Student: The site's most distinctive residue is a phenylalanine in the hydrophobic stretch near the target's N-terminus, surrounded by binder side chains. The target is a cupin type-2 domain-containing protein from Verrucomicrobiota, possibly just one domain of it.

Target: MKSLTGLAGFIAVLPMLSAQTPNPSTPPAAKLTSAVYEWDKMEPKPIPNGMRRALFDGPTTTLDQLHCHITTLNPGERSGEPRKHLQEEVIIIKDGTVEVNYDGHTQSAGAGSVIFFAAGATTFLRNPGKEPATYTVIYYYTPLTPKK

Starting minibinder: SNLIEYYVIFILTEDGLTISVEDEAGELSEEQKEFIADAVKEAMDEFYENNFGISLGDDPSFEQLYKMMEDIFSGENVEDFRKHAAQVIRRNQ

In silico complex, binder last:
Amino acid sequence: MKSLTGLAGFIAVLPMLSAQTPNPSTPPAAKLTSAVYEWDKMEPKPIPNGMRRALFDGPTTTLDQLHCHITTLNPGERSGEPRKHLQEEVIIIKDGTVEVNYDGHTQSAGAGSVIFFAAGATTFLRNPGKEPATYTVIYYYTPLTPKK
Amino acid sequence: SNLIEYYVIFILTEDGLTISVEDEAGELSEEQKEFIADAVKEAMDEFYENNFGISLGDDPSFEQLYKMMEDIFSGENVEDFRKHAAQVIRRNQ
Repeated sequence: MKSLTGLAGFIAVLPMLSAQTPNPSTPPAAKLTSAVYEWDKMEPKPIPNGMRRALFDGPTTTLDQLHCHITTLNPGERSGEPRKHLQEEVIIIKDGTVEVNYDGHTQSAGAGSVIFFAAGATTFLRNPGKEPATYTVIYYYTPLTPKK
Repeated sequence: SNLIEYYVIFILTEDGLTISVEDEAGELSEEQKEFIADAVKEAMDEFYENNFGISLGDDPSFEQLYKMMEDIFSGENVEDFRKHAAQVIRRNQ
């Protein structure tokens, strides 16, 4: 990666492939298959506000994309700035308690809680406590998911 | 041809991040290039949130954008980002 000389910037170039012709020979993305993801075999990766466990992300027979990861959010941290999500999302609290913010509402969710964010919600989570909070994030896209 | 090779070009200046598409063969329309650029921007934000736990919001600073670019285009993350960008392009078609 190289910055632009004299422009105080950053340039990156990413090669890509795409099908454009009516020929349908573009290979399909590999679909997710049935599996068990054991907690003790997951490898957490540090992130600025905690830890992250990547689980799976890809198309299924009926979904354009199904994504799953687990976040551990440090005390006092937020998941980020409020962000509008066009896709539906489910969050399951494993450990700790979080403040759940969605469309201006605030609600507390402790271990065992299940959170559903409808399409188009603007959301974030905050860990107001003194202990880490751990939760599973699942989101998915269908042909009916709103487009930008 | 069945597959079109193209490049997504990311240029960050103090005026912001510009994402553009170049295909040497000239097979992509301007509408297709705009669609790809929009999908790739969506993929950047989603990838960064998914893998770095950071949402930048609506008006990120130059330094925030610079850090995101460094993180994504490091040698160990760039191939994963390419795969995710391809996925976002496909799911938006």

How do they fit together?

Tutor: All structures and binding effects here are predicted, and none is measured. That residue is target Phe10, in a stretch that pairs with the binder's first strand. Binder helices 2 and 3 cover this stretch, while helix 1 and the following loop reach target Tyr139 and Arg83.

Student: What does Asn51→Gly/Asn77→Gln/Arg90→Ala do to the starting binder?

Tutor: It brings a large predicted loss, with no reliable binding arrangement. The original residues, in helices 1 and 3, only graze the target, so contacts explain little. Glycine may destabilize helix 1.

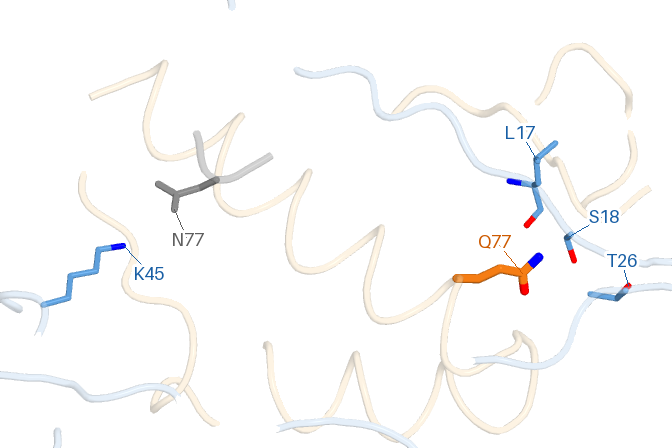
Asn77→Gln laid onto the earlier pose near target Leu17, Ser18, Thr26 and Lys45, with the old side chain gray, the new one orange and target residues blue. Each close-up shows one of several predicted models, with close polar atoms joined by dashes; only those that persist from model to model count as bonds in the text.

Student: And Phe62→Glu/Gln87→Arg?

Tutor: Predicted binding is sharply reduced, and the complex becomes uncertain. In the start, helix 2's Phe62 rests on target Gly9, while helix 3's Gln87 hydrogen-bonds to target Asp57 and touches Gln65. Either new charge could be unwelcome.

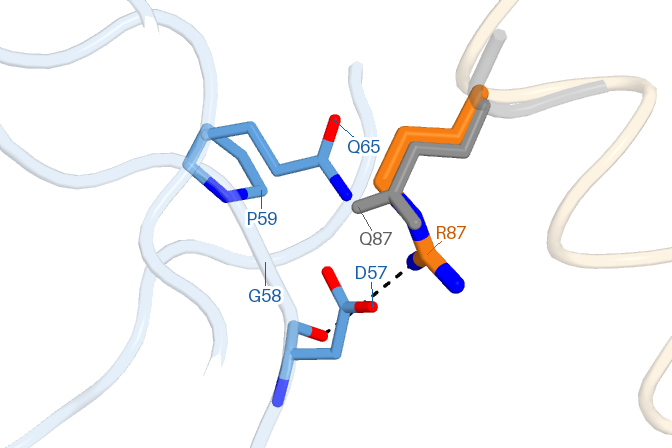
Gln87→Arg with target Asp57, Gly58, Pro59 and Gln65.

Student: How about Tyr6→Asn/Glu46→Ile?

Tutor: That variant is a poorer predicted binder. In the strand, Asn6 keeps the backbone bond to target Met16 and bonds to Thr21, but lacks the ring's packing on Met16, Leu17 and Ser18. In helix 1, isoleucine cannot make glutamate's hydrogen bonds to target Tyr139 and Tyr141. Both losses could matter.

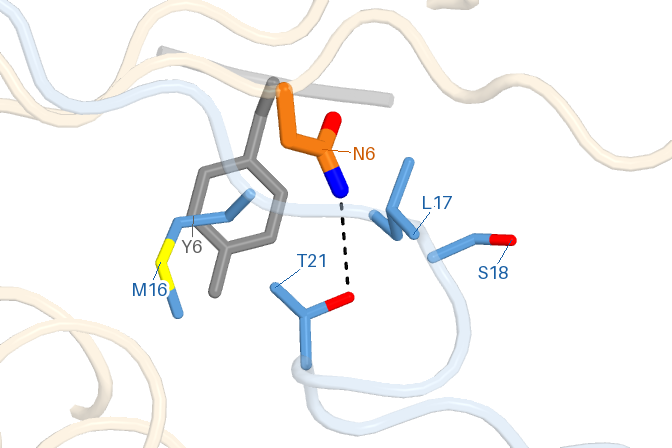
Tyr6→Asn with target Met16, Leu17, Ser18 and Thr21.

Student: What comes of Leu3→Phe/Phe52→His?

Tutor: The predicted effect is negative. Phe3 in the strand now lies against target Leu17, Ser18 and Ala19, and His52 in helix 1 against target Pro48, where the originals hardly touched. The added contact does not explain the loss.

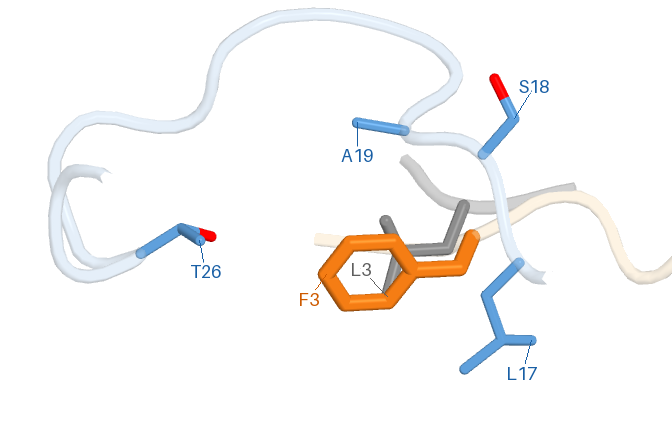
Leu3→Phe with target Leu17, Ser18, Ala19 and Thr26.

Student: And Leu28→Ile/Phe52→Lys?

Tutor: It is expected to be a weaker binder. Loop position 28 has no lasting target contact either way. Lys52 bonds to target Pro82's backbone, but the binder shifts and its Glu46 loses the bond to target Tyr139. Both variants replacing Phe52 lose, so its hydrophobic ring may support the binder's own fold.

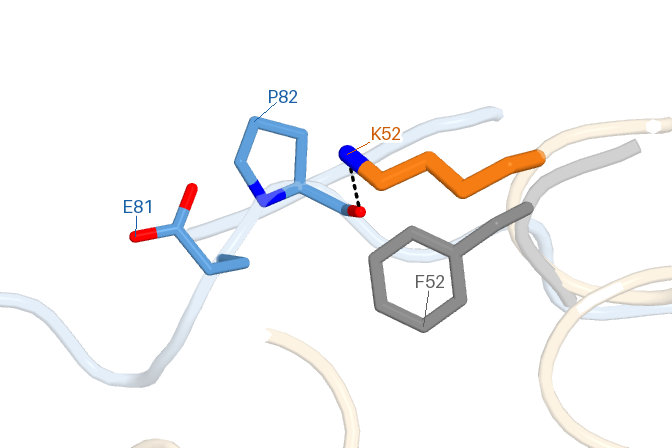
Phe52→Lys near target Glu81 and Pro82, with the old binder laid onto the new pose.

Student: What about Ser55→Glu/Asn92→Gln?

Tutor: The predicted loss is large, leaving no dependable pose. Ser55, in the loop after helix 1, nestles against target Gly80 and Arg83 and bonds to Glu81's backbone, whereas helix 3's Asn92 only brushes target Lys147. An acid may be repelled by target Glu81 and the nearby backbone oxygens.

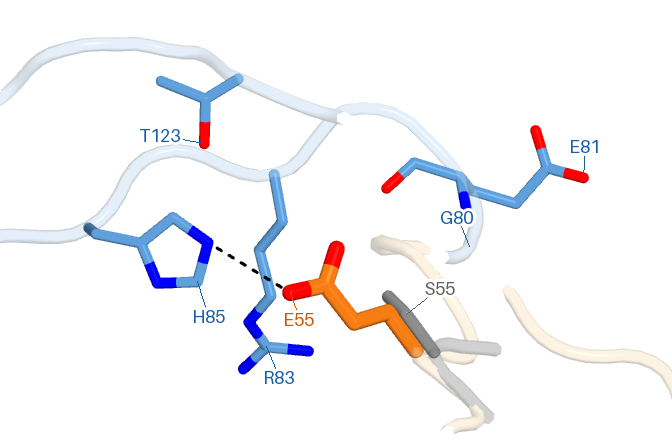
Ser55→Glu with target Gly80, Glu81, Arg83, His85 and Thr123.

Student: How does Asn50→Asp/Ser55→Arg fare?

Tutor: Predicted binding is improved, making this the current lead. Arg55 gives up serine's backbone pairing but hydrogen-bonds to target His85 and the backbones of Glu81 and Thr123. Asp50 in helix 1 keeps asparagine's contacts with target Arg52, His67 and Tyr139. Both now sit near like charges, target Arg83 and Asp57 respectively. Arginine's long reach and hydrogen-bond donors plausibly outweigh that, though the mutations are not separated.

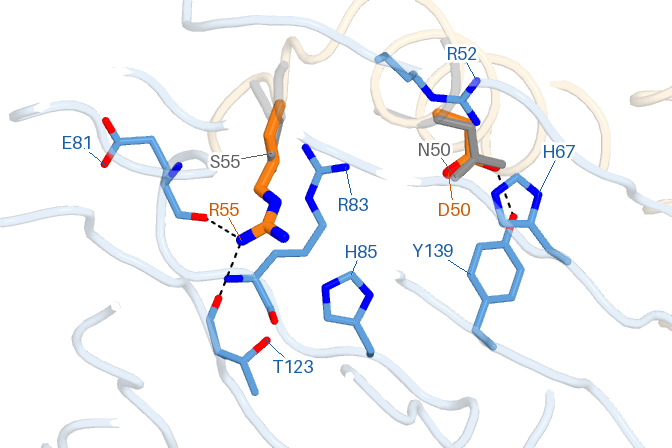
Ser55→Arg and Asn50→Asp with target Arg52, His67, Glu81, Arg83, His85, Thr123 and Tyr139.

Student: From that lead, what does Arg55→Glu/Gln87→Arg do?

Tutor: The predicted effect is strongly negative, and no convincing complex emerges. Glutamate cannot donate arginine's bonds to backbone oxygens, and Gln87, the partner of target Asp57, is replaced too. Each substitution has already appeared in a heavy loss, so both are suspect.

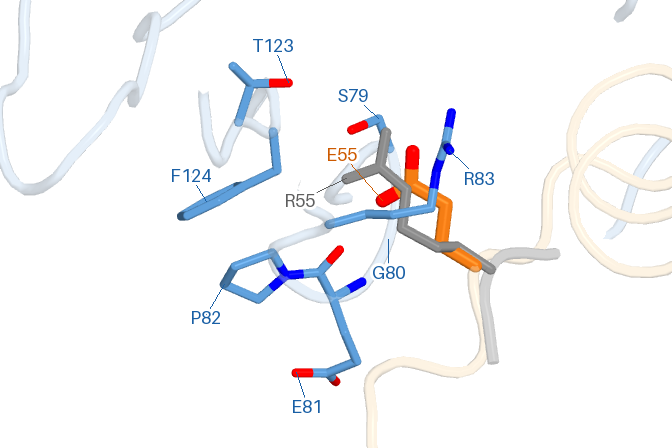
Arg55→Glu with target Gly80, Glu81, Pro82, Arg83 and Thr123.

Student: And Asn2→Leu/Ala25→Pro/Gln87→Leu?

Tutor: This is a better predicted binder and becomes the current lead. Leu87 trades the bond to target Asp57 for packing on Gly58, still touching Gln65, while binder His84 takes over bonding to Asp57. That patch may suit a nonpolar side chain. Leu2 loses the strand's backbone pairing with target Gln20, and Arg55's bond to target His85 drops out. Pro25, in a loop away from the target, might add rigidity.

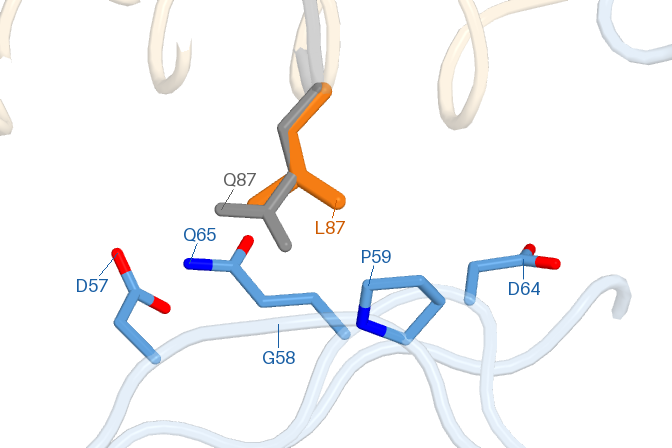
Gln87→Leu with target Asp57, Gly58, Pro59, Asp64 and Gln65.

Student: What happens with Glu24→Pro/Lys41→Trp?

Tutor: There is a predicted gain, and both mutations join the current lead. Neither the loop position nor the helix 1 position holds a target contact, before or after. The strand's tip rearranges, with binder Leu3 replacing Ile4 as target Ser18's backbone partner. The benefit may be indirect, perhaps through a stiffer loop or better internal packing.

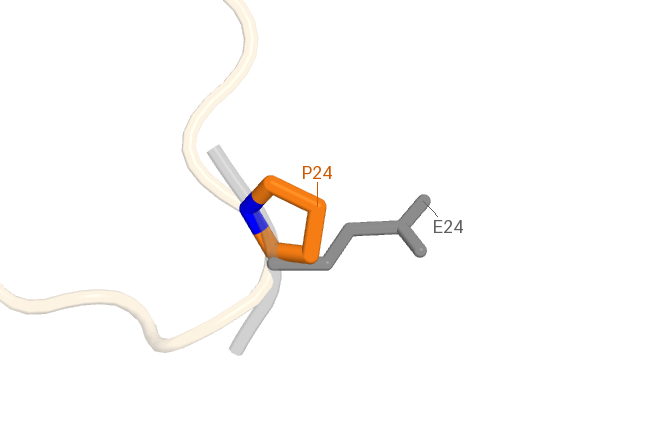
Glu24→Pro, with no target residue close enough to be drawn.

Student: How about Phe10→Gln/Tyr66→Phe in the binder?

Tutor: Predicted binding is reduced. Gln10 preserves strand pairing with target Ala12 but loses the ring's contact with Leu14. Helix 2's position 66 still touches target Phe10. A polar residue probably covers this greasy surface less well, though the missing tyrosine hydroxyl could also count.

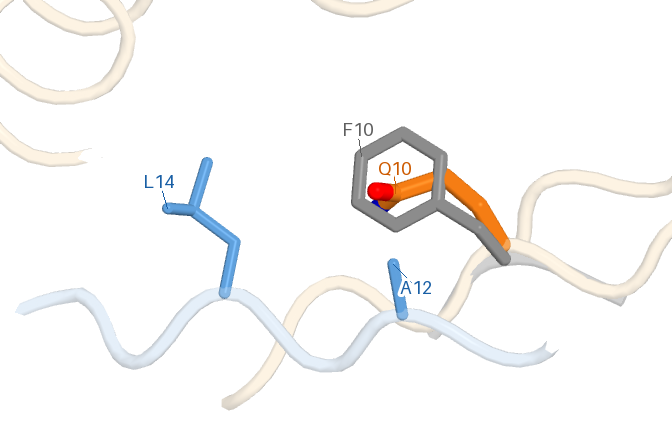
Binder Phe10→Gln with target Ala12 and Leu14.

Student: And Arg55→Asp/Leu56→Glu?

Tutor: It is expected to be a much weaker binder. Asp55 forms a salt bridge with target Arg83, but arginine's bonds to target Glu81, Thr123 and His85 disappear. Glu56 also loses leucine's backbone bond to Arg83. One charge pair apparently cannot replace this loop's hydrogen-bond network.

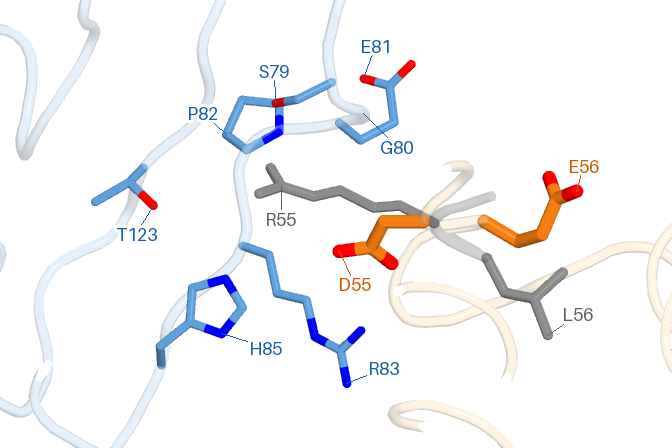
Arg55→Asp and Leu56→Glu with target Gly80, Glu81, Arg83, His85 and Thr123.

Student: What does Leu3→Met/Met69→Ile give?

Tutor: A predicted loss. Met3 touches target Leu17, Ser18 and Pro27, but hands the backbone pairing with Ser18 back to binder Ile4. In helix 2, Ile69 meets target Phe10 as methionine does. The rearranged strand tip or a branched residue in the helix could be responsible.

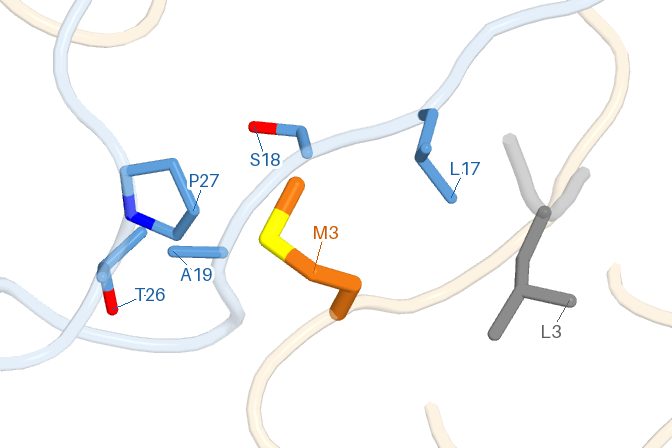
Leu3→Met near target Leu17, Ser18, Ala19 and Pro27, with the old binder laid onto the new pose.

Student: And Leu12→Phe/Arg82→Ala?

Tutor: This one is a poorer predicted binder. Phe12 retains the strand's pairing and packing with target Phe10. In helix 3, Arg82 lies across target Leu14, Met16 and Leu17 and bonds to Pro15's backbone, while alanine reaches only Leu14. Losing that long side chain seems the likelier cause.

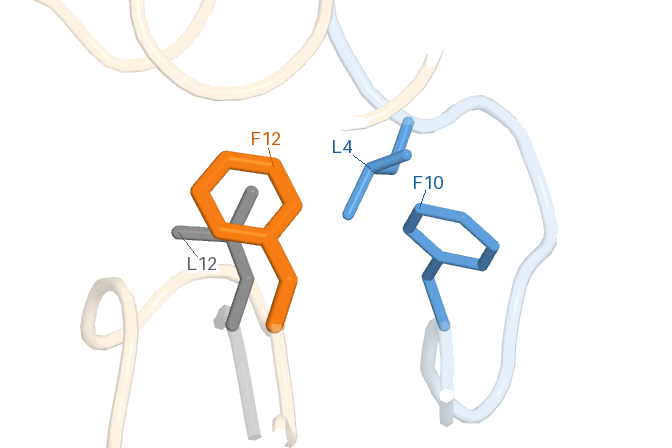
Leu12→Phe with target Leu4 and Phe10.

Student: What about Leu56→Ser/Ala86→Ser?

Tutor: Predicted binding is greatly reduced. Ser56 loses the backbone bond to target Arg83, while position 86 in helix 3 still only skims target Met16. Serine has the same backbone groups, so leucine's side chain may be what holds the loop in place.

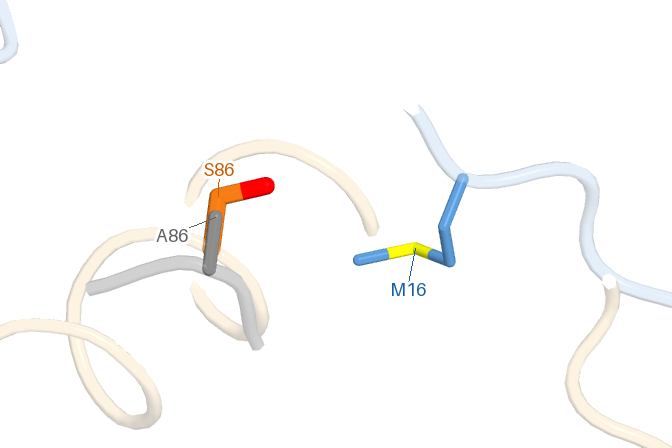
Ala86→Ser with target Met16.

Student: How does Tyr66→Arg/Ala85→Val/Leu87→Arg turn out?

Tutor: It shows a large predicted loss. Arg66 abandons target Phe10, and Arg87 exchanges packing on target Gly58, Pro59 and Gln65 for a salt bridge with Asp57. Val85 in helix 3 makes closer contact with target Met16. The new contacts apparently do not repay the lost nonpolar cover.

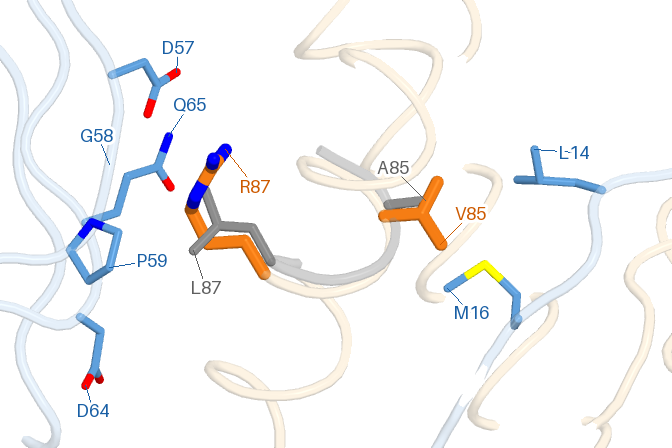
Leu87→Arg and Ala85→Val with target Met16, Asp57, Gly58, Pro59 and Gln65.

Student: And Leu2→Trp/Glu5→Asp?

Tutor: Predicted binding is essentially unchanged, so the current lead stays. Trp2 adds packing on target Leu17, Ser18 and Pro27. Asp5 keeps the bonds to target Met16 and Ser18 with less packing, and binder Arg55 lets go of target His85. These changes may be minor or may cancel.

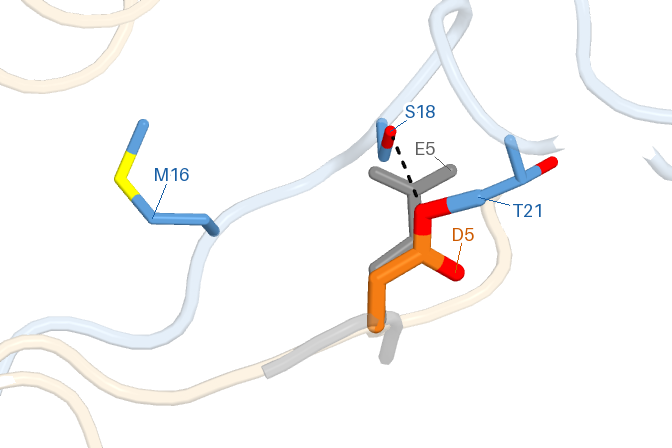
Glu5→Asp with target Met16, Ser18 and Thr21.

Student: What does Tyr6→Phe/Leu56→Gly/Ala85→Ser do?

Tutor: The predicted effect is strongly negative, with no trustworthy pose. In the lead, Tyr6 pairs with target Met16, Ala85 grazes it, and Leu56 bonds to target Arg83. A loop loosened by glycine would fit the other losses at 56, but the accompanying mutations may contribute.

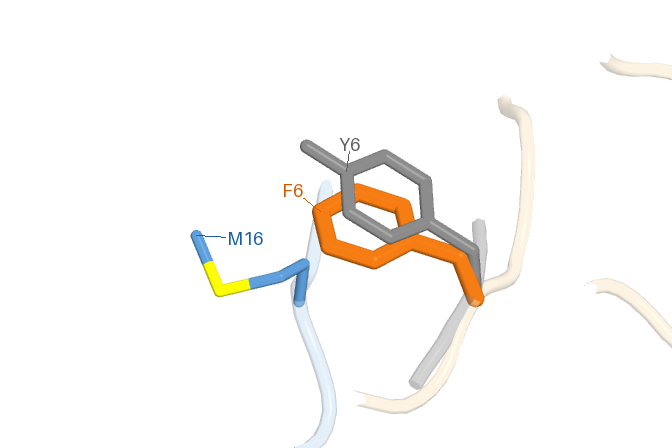
Tyr6→Phe near target Met16, with the variant laid onto the earlier pose.

Student: Which design is best overall?

Tutor: The current lead, carrying Asn2→Leu/Glu24→Pro/Ala25→Pro/Lys41→Trp/Asn50→Asp/Ser55→Arg/Gln87→Leu. It is a far better predicted binder than the start, with a confidently modelled interface.

Its sequence: SLLIEYYVIFILTEDGLTISVEDPPGELSEEQKEFIADAVWEAMDEFYEDNFGIRLGDDPSFEQLYKMMEDIFSGENVEDFRKHAALVIRRNQ

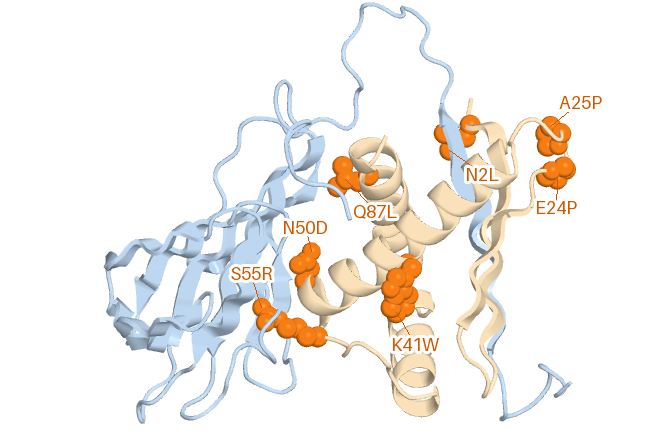
The final complex, with the target pale blue, the binder pale orange and side chains that differ from the start as orange spheres.

Student: So what does this target want from a binder?

Tutor: The predictions favor a strand paired along target Phe10 to Ser18, with bulky cover from binder Tyr6, Phe10, Leu12, Tyr66, Met69 and Arg82. Against the cupin body, they favor hydrogen-bond partners for target Tyr139 and Tyr141, such as binder Glu46, Asp50 and Arg91. The loop does best with a long donor at 55, reaching the backbones of target Glu81 and Thr123, followed by Leu56. Position 87 does best with leucine against target Gly58, Pro59 and Gln65.

They disfavor acids at 55, arginine at 87, replacing Phe52 or Leu56, and polar substitutes in the hydrophobic cover, even where a new salt bridge appears. Because every variant combines mutations, each single-position preference remains an inference.